User: The target is the phage gp6-like head-tail connector protein.

Target sequence: MIDLSTVKQHCNIEIDFTDDDNLLNIYMKMAAQYVSNVTRRNLYYSTEDEDYKNDPQSLLVDELIIGAMLQLIGHWYENREAINIGNAASEIPITTNMLLQPYIIYGV

Starting nanobody, numbered sequentially along the chain: QVQLVESGGGLVQAGGSLRLSCAASGRTFSSGVMAWFRQAPGKEREFVAAVSYDGSTKYADSVKGRFTISRDNAKNTVFLQMNSLKPEDTAVYYCAADRFVLDWSSEIGYDYWGQGTQVTVSS

Predicted complex (target, then binder):
Amino acid sequence: MIDLSTVKQHCNIEIDFTDDDNLLNIYMKMAAQYVSNVTRRNLYYSTEDEDYKNDPQSLLVDELIIGAMLQLIGHWYENREAINIGNAASEIPITTNMLLQPYIIYGV
Amino acid sequence: QVQLVESGGGLVQAGGSLRLSCAASGRTFSSGVMAWFRQAPGKEREFVAAVSYDGSTKYADSVKGRFTISRDNAKNTVFLQMNSLKPEDTAVYYCAADRFVLDWSSEIGYDYWGQGTQVTVSS
Repeated sequence: MIDLSTVKQHCNIEIDFTDDDNLLNIYMKMAAQYVSNVTRRNLYYSTEDEDYKNDPQSLLVDELIIGAMLQLIGHWYENREAINIGNAASEIPITTNMLLQPYIIYGV
Repeated sequence: QVQLVESGGGLVQAGGSLRLSCAASGRTFSSGVMAWFRQAPGKEREFVAAVSYDGSTKYADSVKGRFTISRDNAKNTVFLQMNSLKPEDTAVYYCAADRFVLDWSSEIGYDYWGQGTQVTVSS
């Protein structure tokens, strides 16, 4: 499971700085949804989950998926004030999409 | 559809005990986090306790040592054992759950909520 301390470490945020915790929560949910949408799969942290066992389109959150989600969160956090001086970075990092390619289910 | 249903609330004397239960249906949370929040009249809803799929727990400071959260993944159910109850614990207690919860003490992390169960602690 990705935890708050790992996300803060990735984003270079001090552990005891809590002002952005709600924003990071939102980014975490956005990252899970983005990966689910790109791969066309439903994400699970555990193979013991009964819904995981019964889902033909399940995706276990392994180290590569964790990496992709952290890159997404870090990208959105870095660009959270994207409306300054026209240098907003709106594109998802290409390495994130490369990490997800092997997991995509094509077609129905 | 996903439903979370709380039970076990009621009226109890100060110093007493209650055990709350929350059963989830329509979606399993055995790979996620299940939590309890509470809302006293006229106050904002506040975090009480959470337990993740691996058994890790978090408690609000006001309940540490008195409340114990636990879960039964086979039944998709979370429990809150409340001991040494105080009048200040009087509130509607809400069950919440989700799979991708980063900050367990924040309401924002939980998309699925029960309708609540009343706990009243008389002095």

Reply: All structures and outcomes here are computed predictions, with no laboratory measurement behind them.

User: What does Arg27Lys + Leu102Val do?

Reply: The design is predicted to bind better and becomes the best design so far. In CDR1, either side chain at 27 only grazes the target's Asp51, though neighboring Thr28 gains a hydrogen bond to that residue's backbone. In CDR3, Val102 gives up leucine's contacts with the target's Ile2, Val7 and Leu24 but stays against Asp3, Leu4, Asn25 and Met28. A compact hydrophobic group may be enough here, but neither mutation can be credited alone.

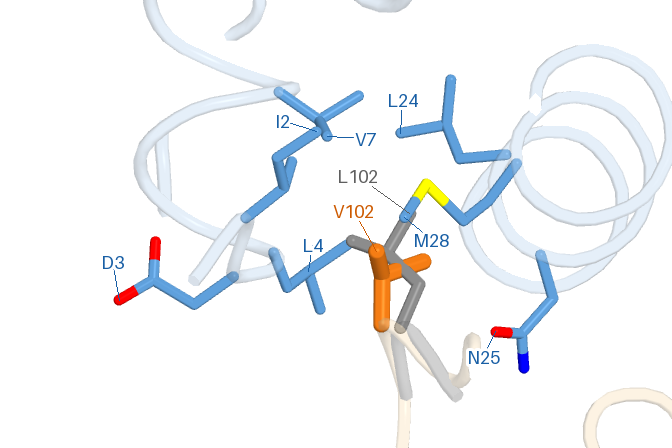
Leu102Val near the target's Leu4, Asn25 and Met28, with the old side chain gray, the new one orange and target residues blue. Dashes in these pictures mark polar contacts in a single prediction; the text follows the consensus of the predictions, so the two can differ.

User: How about Tyr53Arg + Ser106Glu?

Reply: This pair is predicted to weaken binding greatly, leaving no reliable model of the complex. Tyr53 in CDR2 had rested against the target's Met1, Tyr45 and Ser46, while Ser106 in CDR3 hydrogen-bonded to its Asn22. Both positions become charged, and either could be responsible.

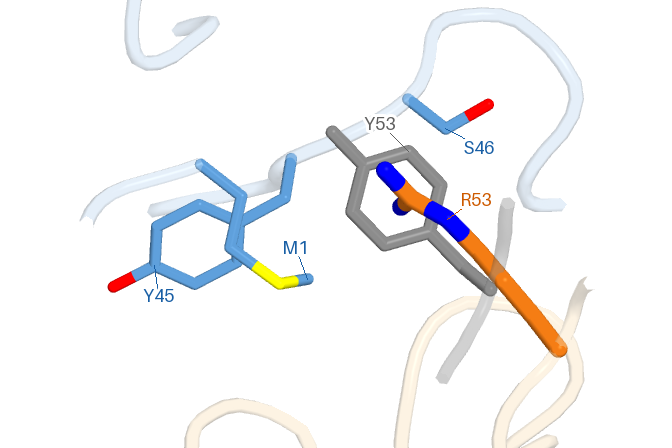
Tyr53Arg beside the target's Met1, Tyr45 and Ser46.

User: And Tyr53Arg by itself?

Reply: It too is predicted to bind much worse, again without a dependable binding arrangement, so arginine alone is enough to do the damage. A flexible, charged chain probably cannot replace a flat ring against the target's Met1 and Tyr45.

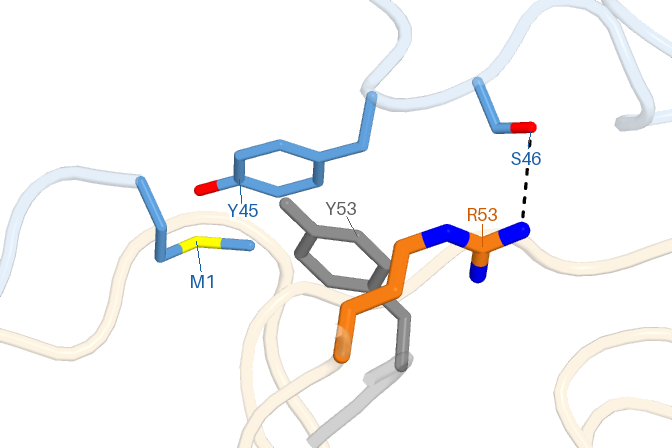
Tyr53Arg alone, with the target's Met1, Tyr45 and Ser46.

User: What happens with Arg99Leu + Gly109Tyr?

Reply: Binding is predicted to weaken sharply, and the nanobody's placement becomes uncertain. In CDR3, Arg99 had lain against the target's Tyr44 and formed a salt bridge with its Asp51, which leucine cannot do. Gly109 only brushed the target's Asn25 and Lys29, where tyrosine may lack room.

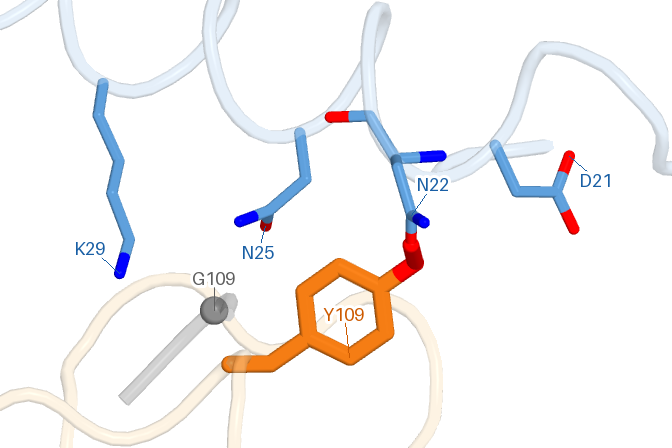
Gly109Tyr near the target's Asp21, Asn22, Asn25 and Lys29.

User: What about Arg99Pro + Phe100Met?

Reply: That design is predicted to bind far worse, with no trustworthy docking. Proline removes the charge that paired with the target's Asp51 and constrains the CDR3 backbone. Methionine replaces a ring nestled among the target's Met28, Ala32, Leu43 and Tyr45. Either loss could matter.

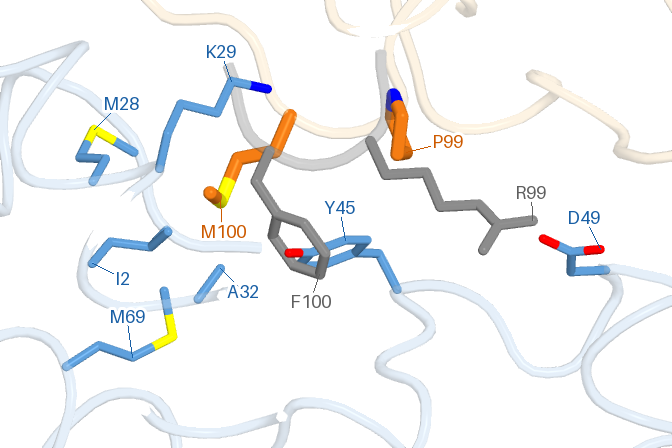
Arg99Pro + Phe100Met, with target residues including Met28, Ala32, Tyr45 and Asp49.

User: How does Gly109Pro fare?

Reply: It is predicted to weaken binding substantially. Proline adds contact with the target's Asn25 and a backbone hydrogen bond to its Lys29. In CDR1, however, Thr28 loses its bond to the target's Asp51 backbone, and Ser31 loses contact with the target's Ser46 and a backbone bond to Asp49. Stiffening CDR3 may shift the whole nanobody, costing more than it gains locally.

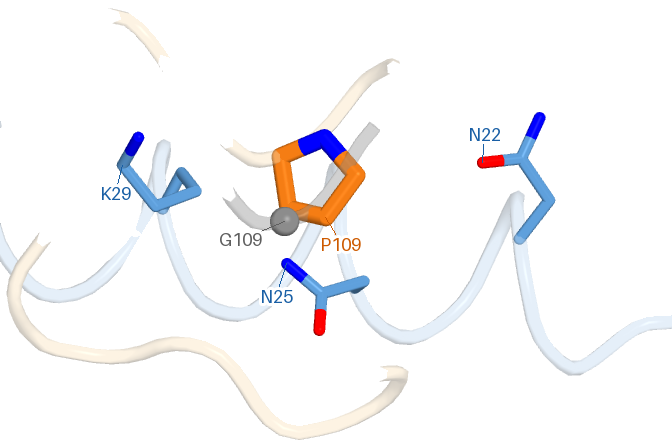
Gly109Pro beside the target's Asn22, Asn25 and Lys29.

User: What comes of Tyr53Phe + Ile108Thr?

Reply: The pair is predicted to strengthen binding, and both mutations are carried forward. Phe53 keeps the contacts with the target's Met1, Tyr45 and Ser46, suggesting that tyrosine's hydroxyl is dispensable. In CDR3, Ile108 had leaned on the target's Asn22 and Ile26. Thr108 instead hydrogen-bonds to the Asn22 backbone and Asn25, and through its own backbone to Lys29. Arg99 also gains a salt bridge to the target's Asp49. Threonine plausibly suits this polar helix face, though its share of the gain is not isolated.

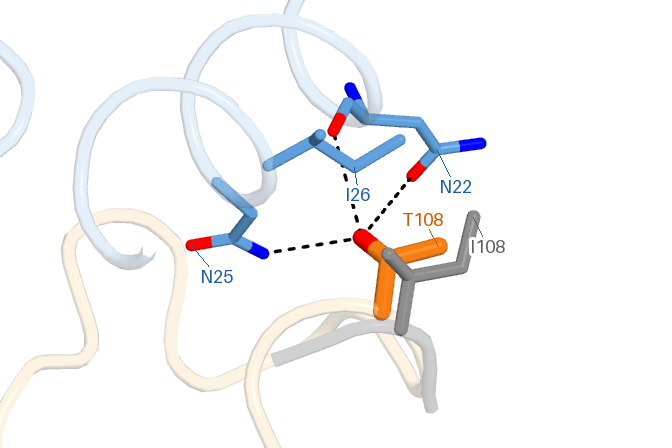
Ile108Thr against the target's Asn22, Asn25 and Ile26.

User: What does Ser31Ala + Phe100Tyr do?

Reply: It is predicted to bind much worse, and no convincing complex emerges. Alanine lacks the hydroxyl with which Ser31 bonded to the target's Asp49. Tyrosine adds one in the largely hydrophobic pocket lined by the target's Met28, Ala32, Leu43, Tyr45 and Val61, where it may not fit. The effects cannot be separated.

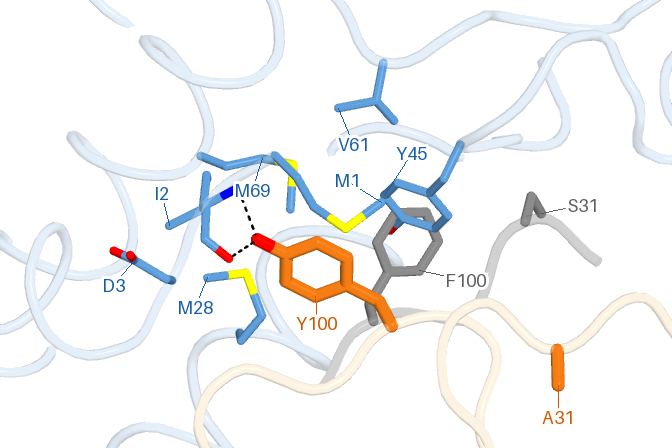
Ser31Ala + Phe100Tyr, with target residues including Met28, Tyr45, Val61 and Met69.

User: And Arg99Leu + Thr108Ile?

Reply: These are predicted to weaken binding. Leu99 loses the salt bridges to the target's Asp49 and Asp51 and makes only glancing contacts. Ile108 returns to the target's Asn22 and Ile26 without threonine's hydrogen bonds. Both changes sacrifice polar interactions, which likely explains the decline.

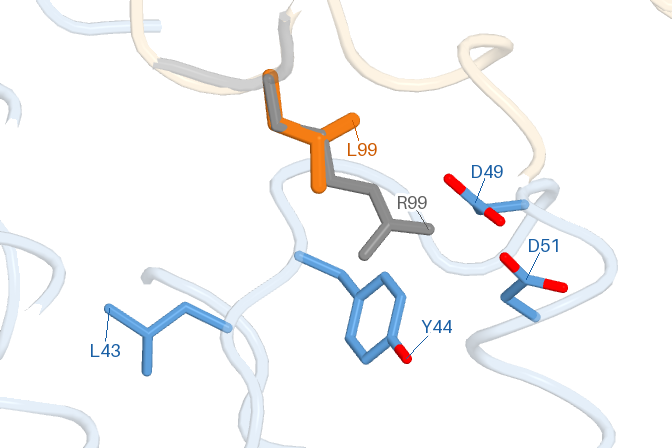
Arg99Leu near the target's Leu43, Tyr44, Asp49 and Asp51.

User: How about Asp103Ser?

Reply: This design is predicted to bind better and is now the best design so far. Asp103 in CDR3 held a negative charge close to the target's Asp21. Neutral serine settles against Asp21 while keeping the contact with the target's Leu4 and the backbone hydrogen bond to its Asn25. Relief of charge repulsion is the likely reason.

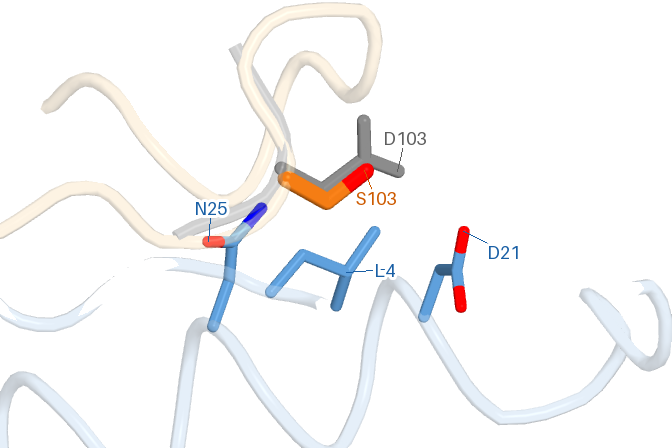
Asp103Ser beside the target's Leu4, Asp21 and Asn25.

User: What about Phe100His?

Reply: Predicted binding is essentially unchanged, so Phe100 stays. Histidine still touches the target's Met28, Ala32 and Tyr45 but no longer its Leu43 or Val61. It adds a hydrogen bond to Tyr45 and a backbone bond to the target's Lys29, which may offset the lost hydrophobic contact.

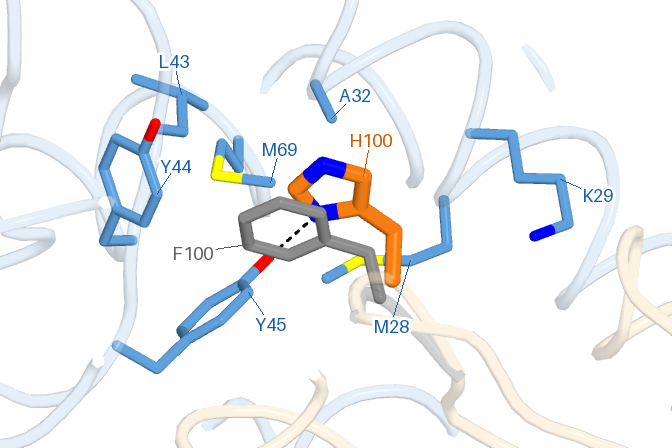
Phe100His among target residues including Met28, Lys29, Ala32 and Tyr45.

User: What is the effect of Asp98Tyr + Thr108Pro?

Reply: The design is predicted to bind far worse, with its position on the target unresolved. Asp98 in CDR3 made only marginal contact with the target's Lys29, but tyrosine adds bulk and removes a complementary charge. Proline cannot supply threonine's side-chain bonds to the target's Asn22 and Asn25, and may distort the loop.

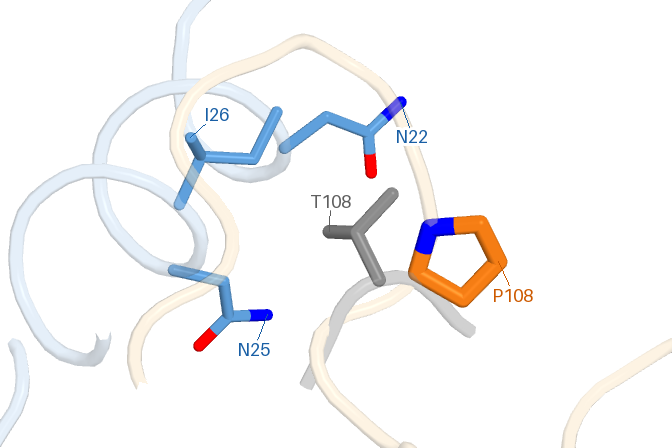
Thr108Pro laid onto the earlier design's pose, near the target's Asn22, Asn25 and Ile26.

User: And Ser103Asp + Thr108Val?

Reply: Together they are predicted to weaken binding. Asp103 restores the negative charge beside the target's Asp21. Valine has threonine's shape without its hydroxyl, and it touches the target's Asn22 but forms no hydrogen bonds. Since aspartate at 103 is already disfavored by itself, valine's cost remains uncertain.

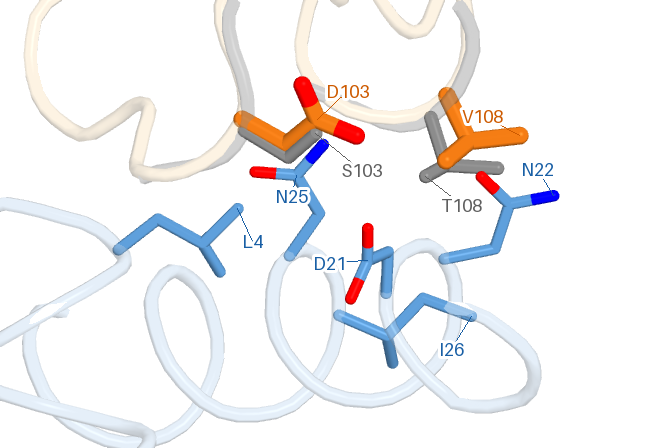
Ser103Asp + Thr108Val, with the target's Leu4, Asp21, Asn22, Asn25 and Ile26.

User: How does Ser31Phe fare?

Reply: It is predicted to bind much worse, and the complex cannot be modelled with confidence. Serine sat against the target's loop at Tyr45, Ser46 and Asp49, bonding to Asp49 through both side chain and backbone. Phenylalanine has no hydroxyl and is probably too large for that space.

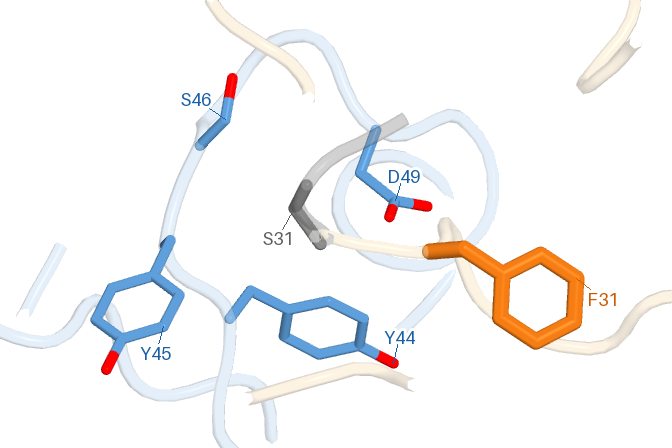
Ser31Phe laid onto the earlier design's pose, beside the target's Tyr44, Tyr45, Ser46 and Asp49.

User: What does Phe53Trp do?

Reply: It is predicted to bind about equally well, so Phe53 remains. Tryptophan meets the same target residues, Met1, Tyr45 and Ser46. This surface appears to accept different aromatic rings without rewarding extra size.

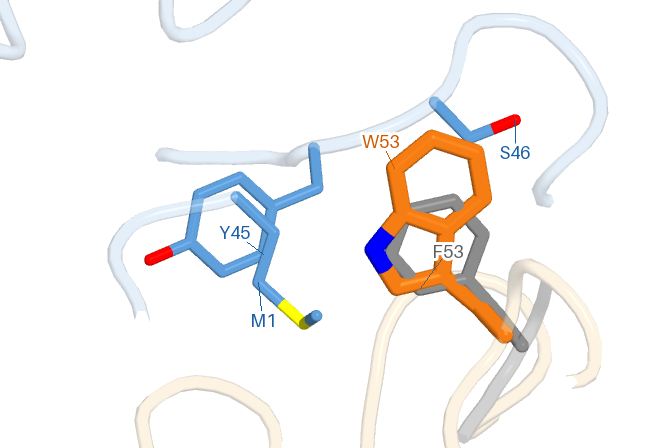
Phe53Trp against the target's Met1, Tyr45 and Ser46.

User: What about Ser31Thr + Thr108Ile?

Reply: This design is predicted to bind worse. Thr31 keeps a side-chain hydrogen bond to the target's Asp49 but loses the backbone bond and the contact with its Tyr45. Nearby Thr28 also loses bonds to the target's Asp51, perhaps because the added methyl displaces CDR1. Ile108 again gives up threonine's hydrogen bonds, so either mutation could contribute.

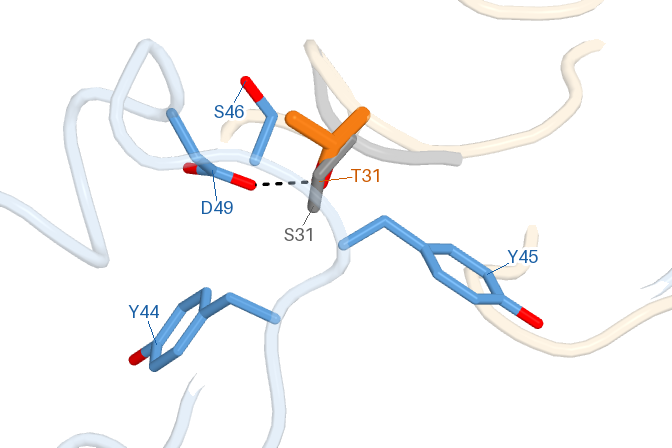
Ser31Thr near the target's Tyr44, Tyr45, Ser46 and Asp49.

User: And Phe100Met + Asp111Met?

Reply: The pair is predicted to weaken binding greatly. Met100 retains most of phenylalanine's pocket contacts, though not the target's Val61. At CDR3 position 111, methionine loses the salt bridge to the target's Lys29 and finds no lasting partner, while Val102 slips off the target's Leu24 and Asn25. The missing salt bridge is a plausible cause, but losing the ring may also count.

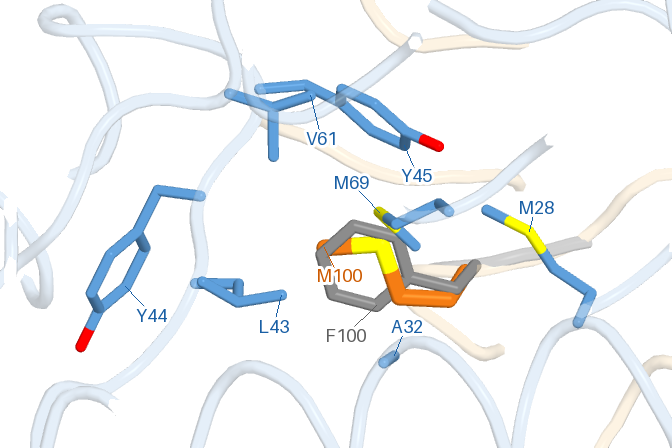
Phe100Met among target residues including Met28, Ala32, Leu43, Tyr45 and Val61.

User: Which design is best overall?

Reply: The one carrying Arg27Lys + Tyr53Phe + Leu102Val + Asp103Ser + Ile108Thr. It is predicted to bind far better than the starting nanobody, with a confidently modelled interface.

Final sequence: QVQLVESGGGLVQAGGSLRLSCAASGKTFSSGVMAWFRQAPGKEREFVAAVSFDGSTKYADSVKGRFTISRDNAKNTVFLQMNSLKPEDTAVYYCAADRFVVSWSSETGYDYWGQGTQVTVSS

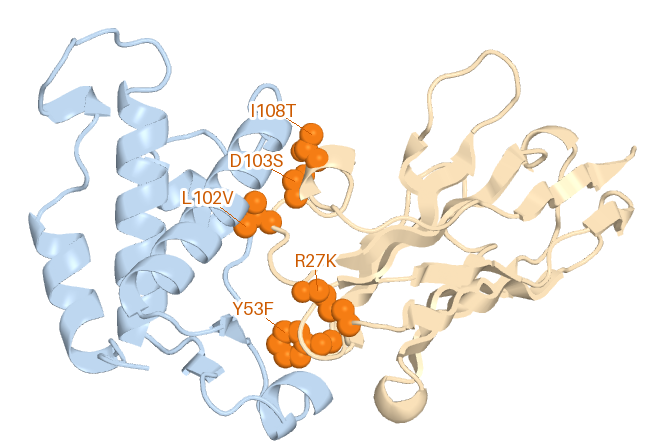
The whole final complex, with the target pale blue, the nanobody pale orange and side chains that differ from the start as orange spheres.

User: What does this target want from a binder?

Reply: The predictions favor a hydrophobic center surrounded by well-matched polar groups. In the center, the binder's Phe100 fills the pocket around the target's Met28, Ala32 and Tyr45, and histidine does about as well. Val102 covers the target's Leu4, Leu24 and Met28, while an aromatic ring at binder position 53 lies against the target's Met1 and Tyr45.

The target's Asp49 and Asp51 are met by the binder's positive Arg99 and the small hydroxyl side chains of Thr28 and Ser31. Along the target's helix, the predictions favor neutral Ser103 beside Asp21, Ser106 and Thr108 bonding to Asn22, Thr108 also reaching Asn25, and negative Asp111 opposite Lys29. Support for Arg99, Val102, Ser106, Thr108 and Asp111 comes from contacts and combined mutations, so their individual importance is less certain.

Single mutations show most clearly what the predictions disfavor in the binder: arginine at 53, a bulky ring at 31, proline in place of Gly109, and a negative charge at 103 facing the target's Asp21.